# Designing a minibinder for a DUF416 family protein

The target is a DUF416 family protein from Burkholderiales.

Target sequence: MTDTLINTLSVVAKQCVAVTCLERFCRQFQIEHPALFALVEHIWKVAQVEPANFVAWESGFASLPISGLGDDWPQEVQDAIPQKVLQPLNKLVDHVVETSAVTWYGNDLPATTRQLQNVLEICKVHGVTTPELRQYIQLQPEIHGGWGPPLTDQELAAWRALA

Starting binder sequence: MSAYEIYKKYEDEQTEKAEERVEKRFKEISDESDPEKRYRKRKKIKYDTYREVLKEYVEKEEEED

Folding the sequences together gives this model.
């Protein structure tokens, strides 16, 4: 049942659920660091990515202090995070970013579902409440290769408010 | 807009180029014994390489307007 609902979400919707989970995880464990804020803000831009700006958006991950794409975390970021959640947070970031990234150079939609499931499981294990998935359903989630329609400014504001 | 629509600008040849380049670069780190470090290195190589090939393709197409 939960897997069925996740599969009805667009890639953009799944990515937005994932980043919302990251924000909630950080809030619950009082993790406040500019590197995580920068990552979260960059990920949210996914909601309005179009062909003209995809390469710039995807390339922008390489300039982030933590990217979720295999870079080691700077020591000063690691030092700012409670030791008991450092490893889970690192794994959470990896899965959050890969929720859309597994489709950047192909069309592996089932992998997006698996990545989001990993995000939800990490949150569950650590007692972090996840958002209601029904809030992210779109009329035509299947268009644009499963990415769905880009969000309007009003829709983006509404989804961000669920964090 | 989706990565799938951007991907349609690739030909299968560009995808094969990226995959071949990734495999070559995987061999360059094959001596890493720590599983967690190897996972991160392979992940970085994968995404850096696909980004590199995508940029080369986009720049070539813009020069041919």
């Amino acid at each position: 049942m939960t897997d069925t609902l996740i599969n009805t979400l667009s890639v953009v919707a799944k990515q937005c659920v994932a980043v919302t989970c990251l924000e909630r995880f950080c809030r619950q464990f009082q993790i406040e660091h500019p590197a995580l804020f920068a990552l979260v803000e960059h990920i949210w831009k996914v909601a309005q990515v179009e062909p003209a700006n995809f390469v710039a958006w995807e390339s922008g991950f390489a300039s982030l202090p933590i990217s979720g794409l295999g870079d080691d975390w700077p020591q000063e970021v690691q030092d700012a995070i409670p030791q008991k959640v450092l490893q889970p947070l690192n794994k959470l970031v990896d899965h959050v970013v890969e929720t859309s990234a597994v489709t950047w150079y192909g069309n592996d939609l089932p992998a997006t579902t698996r990545q989001l499931q990993n995000v939800l499981e990490i949150c569950k294990v650590h007692g972090v409440t996840t958002p209601e998935l029904r809030q992210y359903i779109q009329l035509q989630p299947e268009i644009h290769g499963g990415w769905g329609p880009p969000l309007t400014d009003q829709e983006l504001a509404a989804w961000r408010a669920l964090a | 807009m989706s990565a799938y629509e951007i991907y349609k600008k690739y030909e299968d040849e560009q995808t094969e180029k990226a995959e071949e380049r990734v495999e070559k670069r995987f061999k360059e780190i094959s001596d890493e014994s720590d599983p967690e470090k190897r996972y991160r290195k392979r992940k970085k190589i994968k995404y850096d390489t696909y980004r590199e090939v995508l940029k080369e393709y986009v720049e070539k197409e813009e020069e041919e307007d």

Every structure and binding outcome here comes from a computed prediction, not a measurement.

## 1. M1W/K43H/K44M

Binder M1 touches target P51. In helix 2, binder K43 forms salt bridges with target D94 and E98, and K44 forms one with target D71. Is a gain, a loss or no change predicted from M1W/K43H/K44M?

Result: A large predicted loss, so the starting design remains the running best. No reliable bound arrangement emerges. Removing two positive charges from an acidic patch is a likely cause, though no substitution is tested alone.

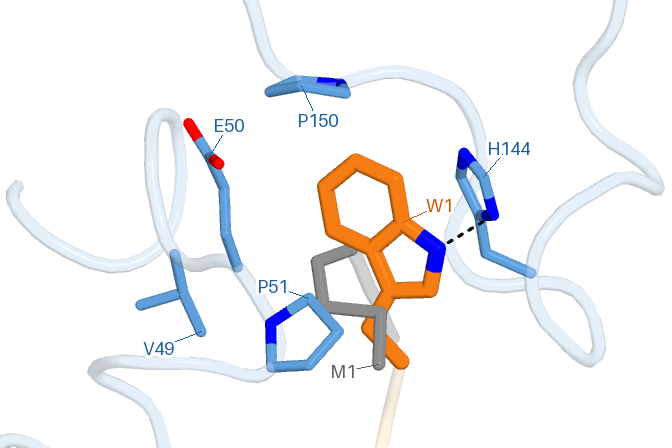
M1W near target E50, P51 and H144, with the old side chain gray, the new one orange and target residues blue. Each close-up shows one of several predicted models, with close polar atoms joined by dashes; the discussion ignores those that don't recur across predictions.

## 2. A3P/E20K/K46Y/Y50E

Binder A3, in helix 1, rests against target W104 and W147, and binder Y50 against target Y105. E20 and K46 make no lasting target contact. After A3P/E20K/K46Y/Y50E, is the binder expected to bind more or less avidly?

Result: More avidly, by prediction, and this becomes the running best. P3 adds target F54, while binder Y46 and E50 both touch target Y105. Extra packing against aromatic rings may explain the gain.

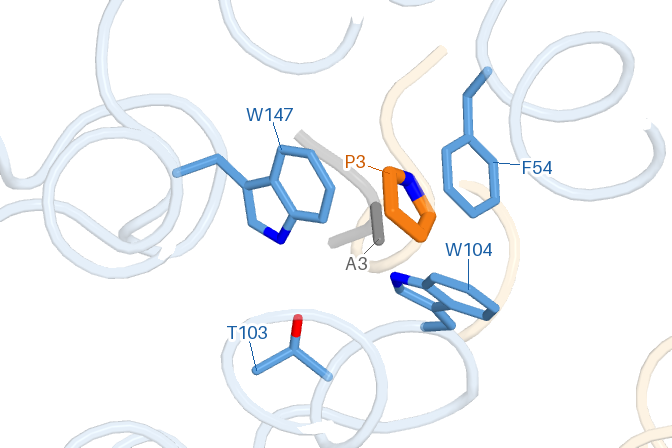
A3P beside target F54, W104 and W147.

## 3. Y4L/Y7R/R40K

Binder Y4 touches target N107 and G145, Y7 touches target Y105 and G106, and R40 bonds with target N90 and D94. Is Y4L/Y7R/R40K a stronger or weaker predicted binder than the running best?

Result: Neither; it is predicted to be about on par and is not kept. L4 and K40 retain the old partners, and R7 still reaches target Y105, which probably explains the similar outcome.

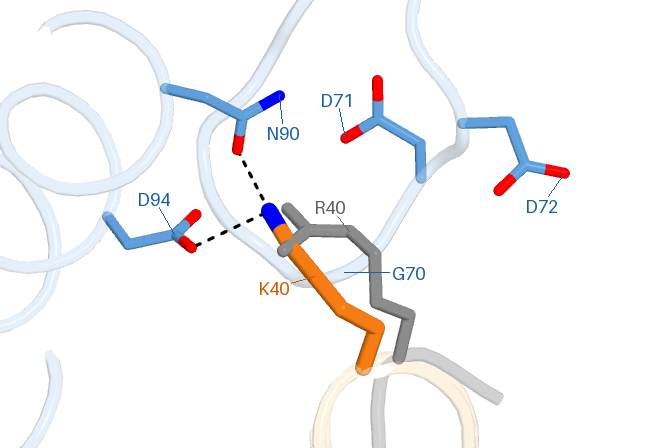
R40K near target D71, N90 and D94.

## 4. E16G

Binder E16 lies in helix 1 and has no regular partner on the target. Does E16G lose or gain predicted affinity relative to the running best?

Result: Neither gain nor loss is predicted, and E16 stays. G16 also sits outside the interface. A new contact between binder V58 and target V55 brings no evident benefit.

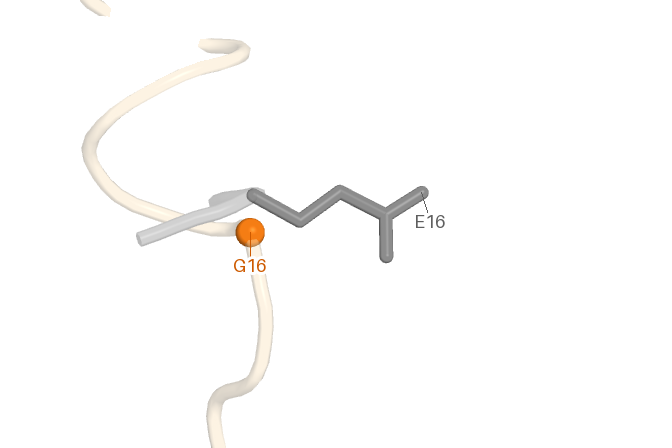
E16G, with no target residue close enough to draw.

## 5. P3V/Y7L/E11R

In helix 1, binder P3 touches target F54, W104 and W147, and Y7 touches target Y105 and G106. Binder E11 has no consistent contact. Should P3V/Y7L/E11R be classed as enhancing, reducing or neutral for predicted affinity?

Result: Strongly affinity-enhancing in the prediction, making it the running best. V3 gives up target W104 but adds V49, E50 and P51 on the target, and L7 settles against target F54 and W104. R11 hydrogen-bonds to the backbone of target T103 and W104 and lies along Y105 to N107. Better nonpolar fit and a grip on this loop plausibly both contribute.

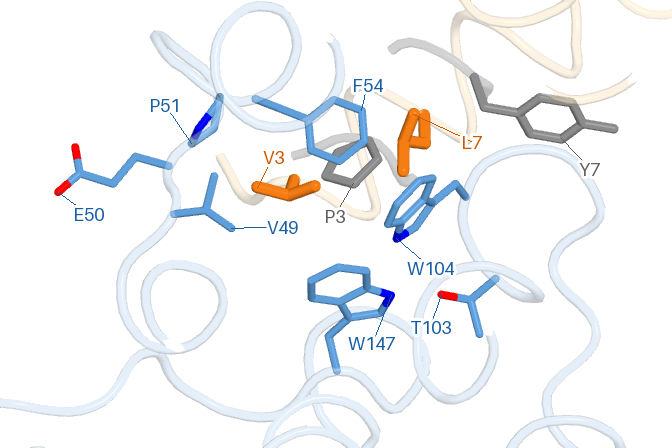
P3V and Y7L near target P51, F54, W104 and W147, with the old binder laid onto the new pose.

## 6. R11Y

Binder R11 holds the backbone of target T103 and W104. Would leaving R11Y out mean missing a better predicted binder?

Result: No; predicted binding declines sharply, so R11 stays. Y11 touches only target G106, and the hydrogen bonds disappear. Arginine's reach and multiple hydrogen-bond donors probably suit this backbone better than a stiff ring does.

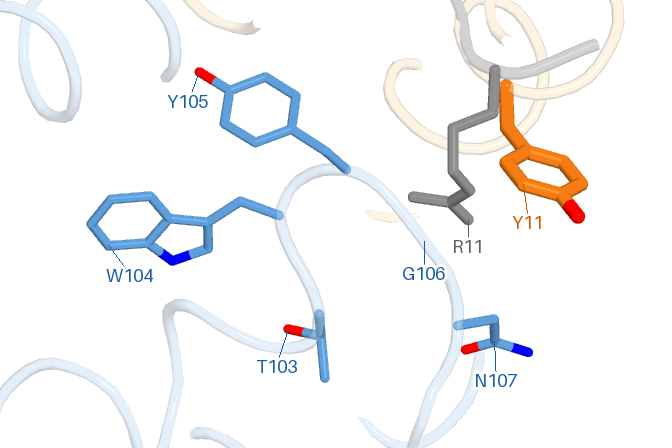
R11Y beside target residues T103 to N107.

## 7. K43V/E50I/R51Y/L54Y

Binder K43 pairs with target D94 and E98, and R51 with target E58. Binder E50 touches target Y105, while binder L54 meets target F54, V55 and Y105. Does K43V/E50I/R51Y/L54Y bring a predicted gain, loss or no change?

Result: A large predicted loss, and the mutant is discarded. Its position on the target is uncertain. Lost salt bridges are a reasonable suspect, but the four effects cannot be separated.

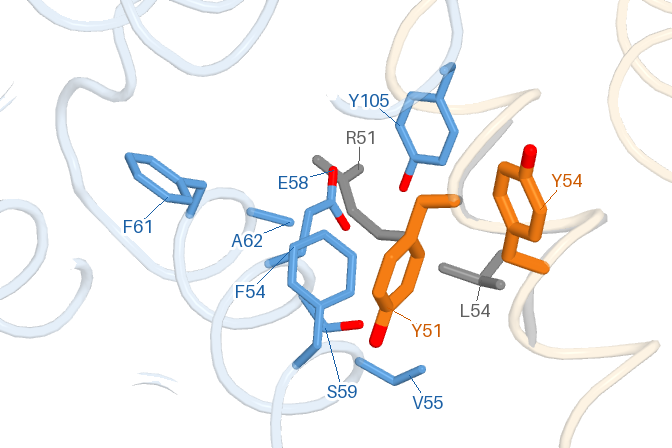
R51Y and L54Y near target F54, E58 and Y105, with the mutant laid onto the earlier design's pose.

## 8. R38K

Binder R38, in helix 2, makes no persistent contact with the target. After R38K, is modelled binding more or less avid?

Result: Apparently neither; modelled binding looks unchanged, and R38 stays. K38 also lacks a target partner, so this charge-preserving swap presumably has little to disturb.

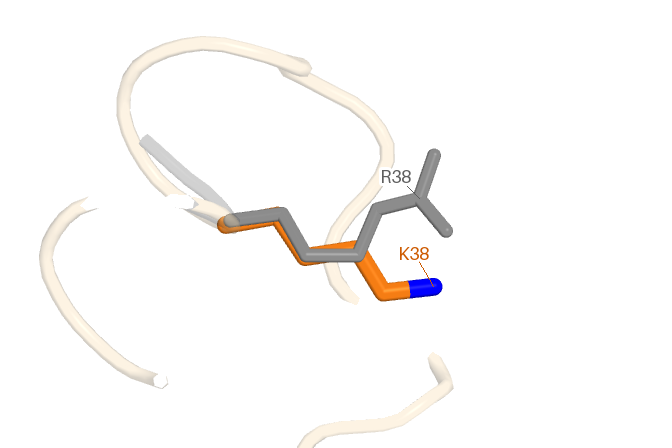
R38K, with no target residue near enough to show.

## 9. V3A/Y10F/E50M/Y57F

Binder V3 nestles among target V49, E50, P51, F54 and W147. Binder Y10 and E50 touch target Y105, and binder Y57 has no regular contact. Is V3A/Y10F/E50M/Y57F predicted to be stronger or weaker than the running best?

Result: Weaker in the prediction, and it is not kept. F10 and M50 still touch target Y105, but A3 reaches only target F54, and binder R11 loses its hydrogen bond to target W104. Alanine may be too small here, although the other substitutions could contribute.

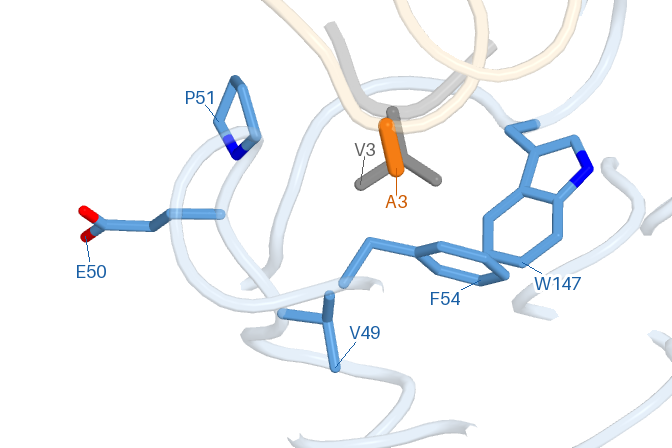
V3A among target V49, P51, F54 and W147.

## 10. R51K

Binder R51 lies against target E58 and S59, forming a salt bridge with E58. Relative to the running best, does R51K lose or gain predicted affinity?

Result: It loses a great deal of predicted affinity, so R51 stays. K51 touches target E58 without the salt bridge, and binder K44, L54 and K55 also lose contacts. Positive charge alone seems insufficient; arginine's longer, forked side chain probably matters.

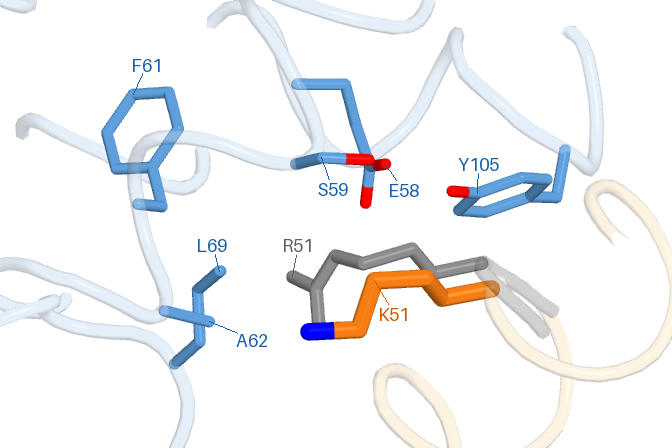
R51K beside target E58, S59 and A62.

## 11. I6F

Binder I6, in helix 1, leans on target P51. Is I6F predicted to be affinity-enhancing, affinity-reducing or neutral?

Result: Affinity-enhancing, as computed, and it becomes the running best. F6 keeps target P51 and adds target F54. The larger ring likely covers this nonpolar patch more fully, outweighing a backbone hydrogen bond lost between binder K44 and target L69.

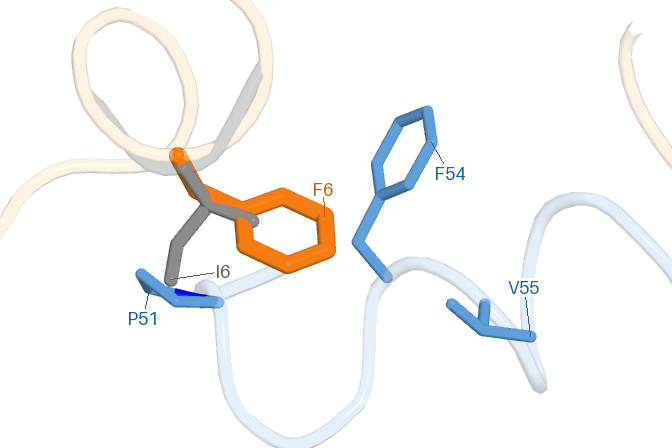
I6F beside target P51, F54 and V55.

## 12. F6I/Y46F/E50I/R51V

Binder F6 covers target P51 and F54, while Y46 now only grazes target Y105 and G106. Binder E50 touches target Y105, and R51 pairs with target E58. Would passing over F6I/Y46F/E50I/R51V mean missing a better predicted binder?

Result: No; predicted binding falls steeply, and the running best stands. No dependable complex is modelled. Undoing I6F and removing R51 are both likely costs, given the single substitutions at those positions.

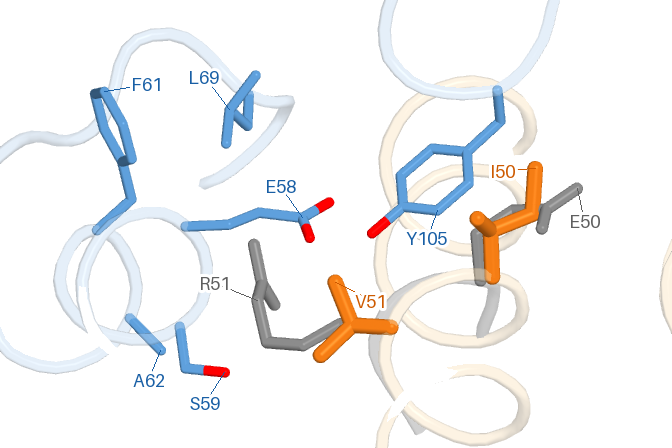
R51V and E50I near target E58, S59 and Y105.

## 13. Y4L/R11D/R40H/R51H

Binder Y4 touches target H144 and G145. Among the binder's arginines, R11 bonds with target T103 and W104, R40 with target D71, N90 and D94, and R51 with target E58. Is the prediction for Y4L/R11D/R40H/R51H a gain, a loss or no change?

Result: A predicted loss, so nothing carries forward. L4 shifts to target Y105, and D11 has no stable contact. H40 and H51 hydrogen-bond to target D94 and E58 respectively, probably poor replacements for salt bridges. The contacts do not explain why the loss is milder than with R11Y or R51K alone.

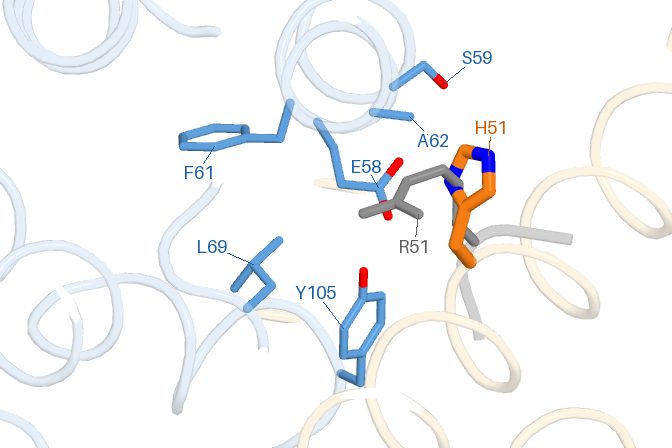
R51H beside target E58, S59 and A62.

## 14. M1Q/R40Y/K43R

Binder M1 brushes target P51, R40 bonds with target D71, N90 and D94, and K43 with target G68, D94 and E98. After M1Q/R40Y/K43R, is binding expected to be more or less avid?

Result: Neither, it seems; predicted binding is about the same, and the running best stays. Y40 hydrogen-bonds to target N90 and D94. R43 bonds to the backbone of target G68 and D94 and keeps the salt bridge with E98. This patch apparently accepts alternative polar partners.

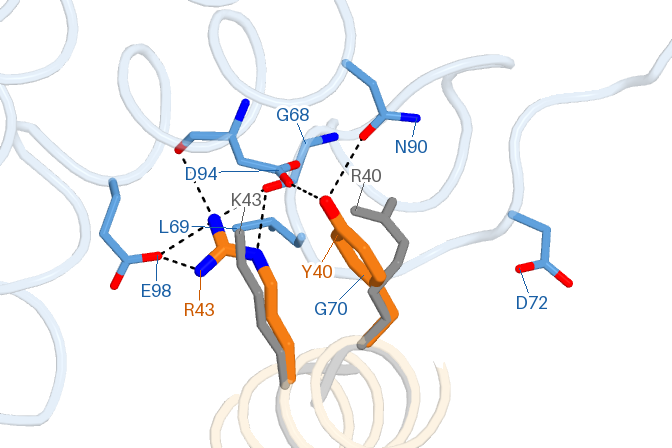
K43R and R40Y near target G68, N90, D94 and E98.

## 15. L7V/Y47I/E50I

Binder L7 touches target F54 and W104. Binder Y47 sits among target L69, A101, W104 and Y105 and hydrogen-bonds to E98, while binder E50 touches target Y105. Is L7V/Y47I/E50I a stronger or weaker predicted binder than the running best?

Result: Far weaker by prediction, and it is set aside. The mutant cannot be placed with confidence. Losing Y47's ring and hydroxyl may be responsible, though that substitution is not isolated.

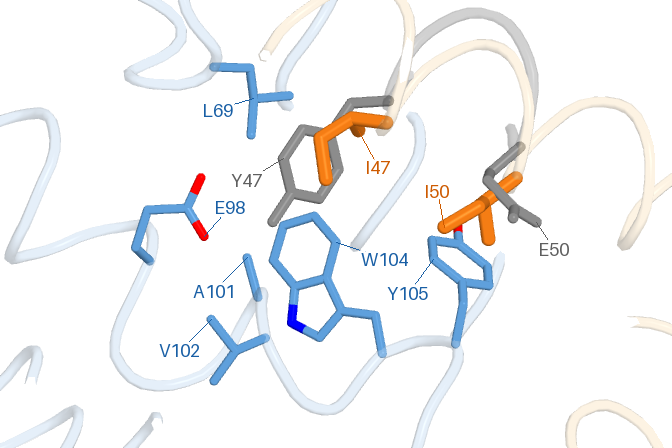
Y47I and E50I near target L69, E98, W104 and Y105.

## 16. Y4T/K43M/K44S

Binder Y4 touches target H144 and G145, K43 pairs with target D94 and E98, and K44 rests on target G70 and D71. Does Y4T/K43M/K44S lose or gain predicted affinity?

Result: It loses predicted affinity heavily and is not kept. No clear binding mode emerges. Methionine approximates lysine's length but lacks its charge, which suggests, without proving, that position 43 needs to be positive.

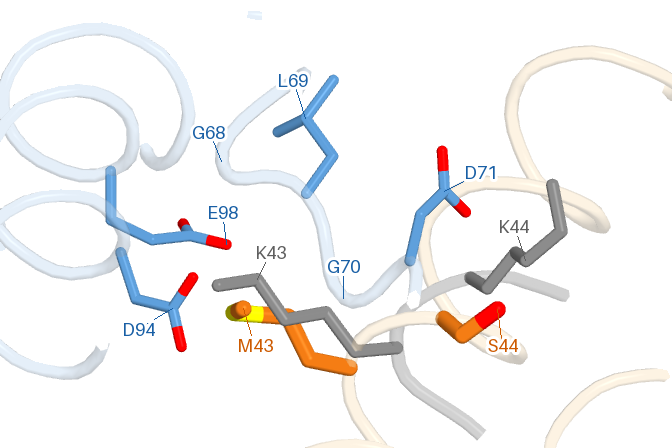
K43M and K44S near target G70, D71, D94 and E98.

## 17. Y4T/R51K/K55A

Binder Y4 lies against target H144 and G145, and R51 pairs with target E58. Binder K55 touches target V55 and hydrogen-bonds to target S59. Does Y4T/R51K/K55A count as enhancing, reducing or neutral for predicted affinity?

Result: Strongly affinity-reducing in the prediction, leaving the running best unchanged. T4 gains hydrogen bonds to the backbone of target H144 and G145, but K51 lacks the salt bridge and A55 loses touch with the target. R51K, very costly alone, could account for the decline.

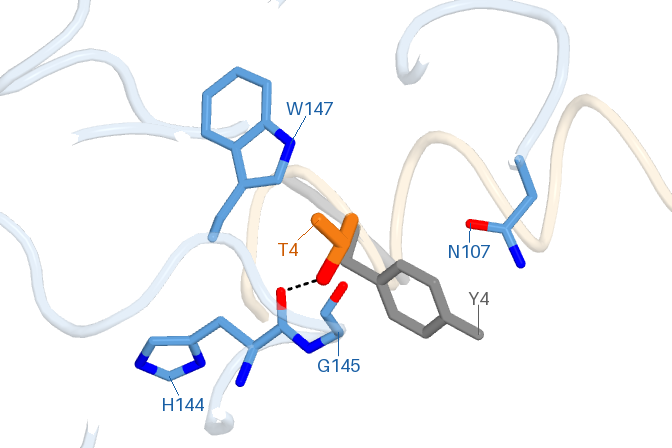
Y4T beside target H144, G145 and W147.

## The overall best design

The best design combines mutants 2, 5 and 11, carrying A3V/I6F/Y7L/E11R/E20K/K46Y/Y50E relative to the start. It is predicted to bind far better, with a confidently modelled interface.

Final sequence: MSVYEFLKKYRDEQTEKAEKRVEKRFKEISDESDPEKRYRKRKKIYYDTEREVLKEYVEKEEEED

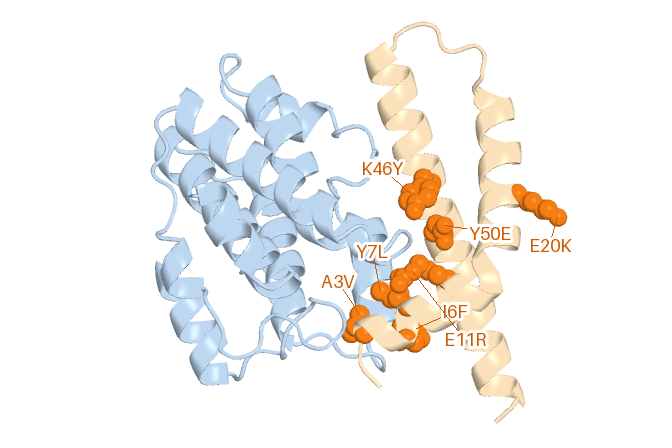
The final complex, with the target pale blue, the binder pale orange and side chains that differ from the start as orange spheres.

## What this target wants

On binder helix 1, the predictions favor nonpolar side chains large enough to cover target P51, F54, W104 and W147, here V3, F6 and L7. They also favor arginine at 11, bonding to the backbone of target T103 and W104.

On helix 2, they favor arginine at 51 for target E58. Combined substitutions give less direct support for a positive residue at 43 facing target D94 and E98, a hydrogen-bonding side chain at 40, and tyrosine at 47.

The predictions argue against replacing R11 or R51, even with lysine at 51. Shrinking V3, neutralizing K43, removing Y47's ring and placing isoleucine at binder position 50 each occur only in losing combinations, so they are best avoided, though their individual costs are unknown.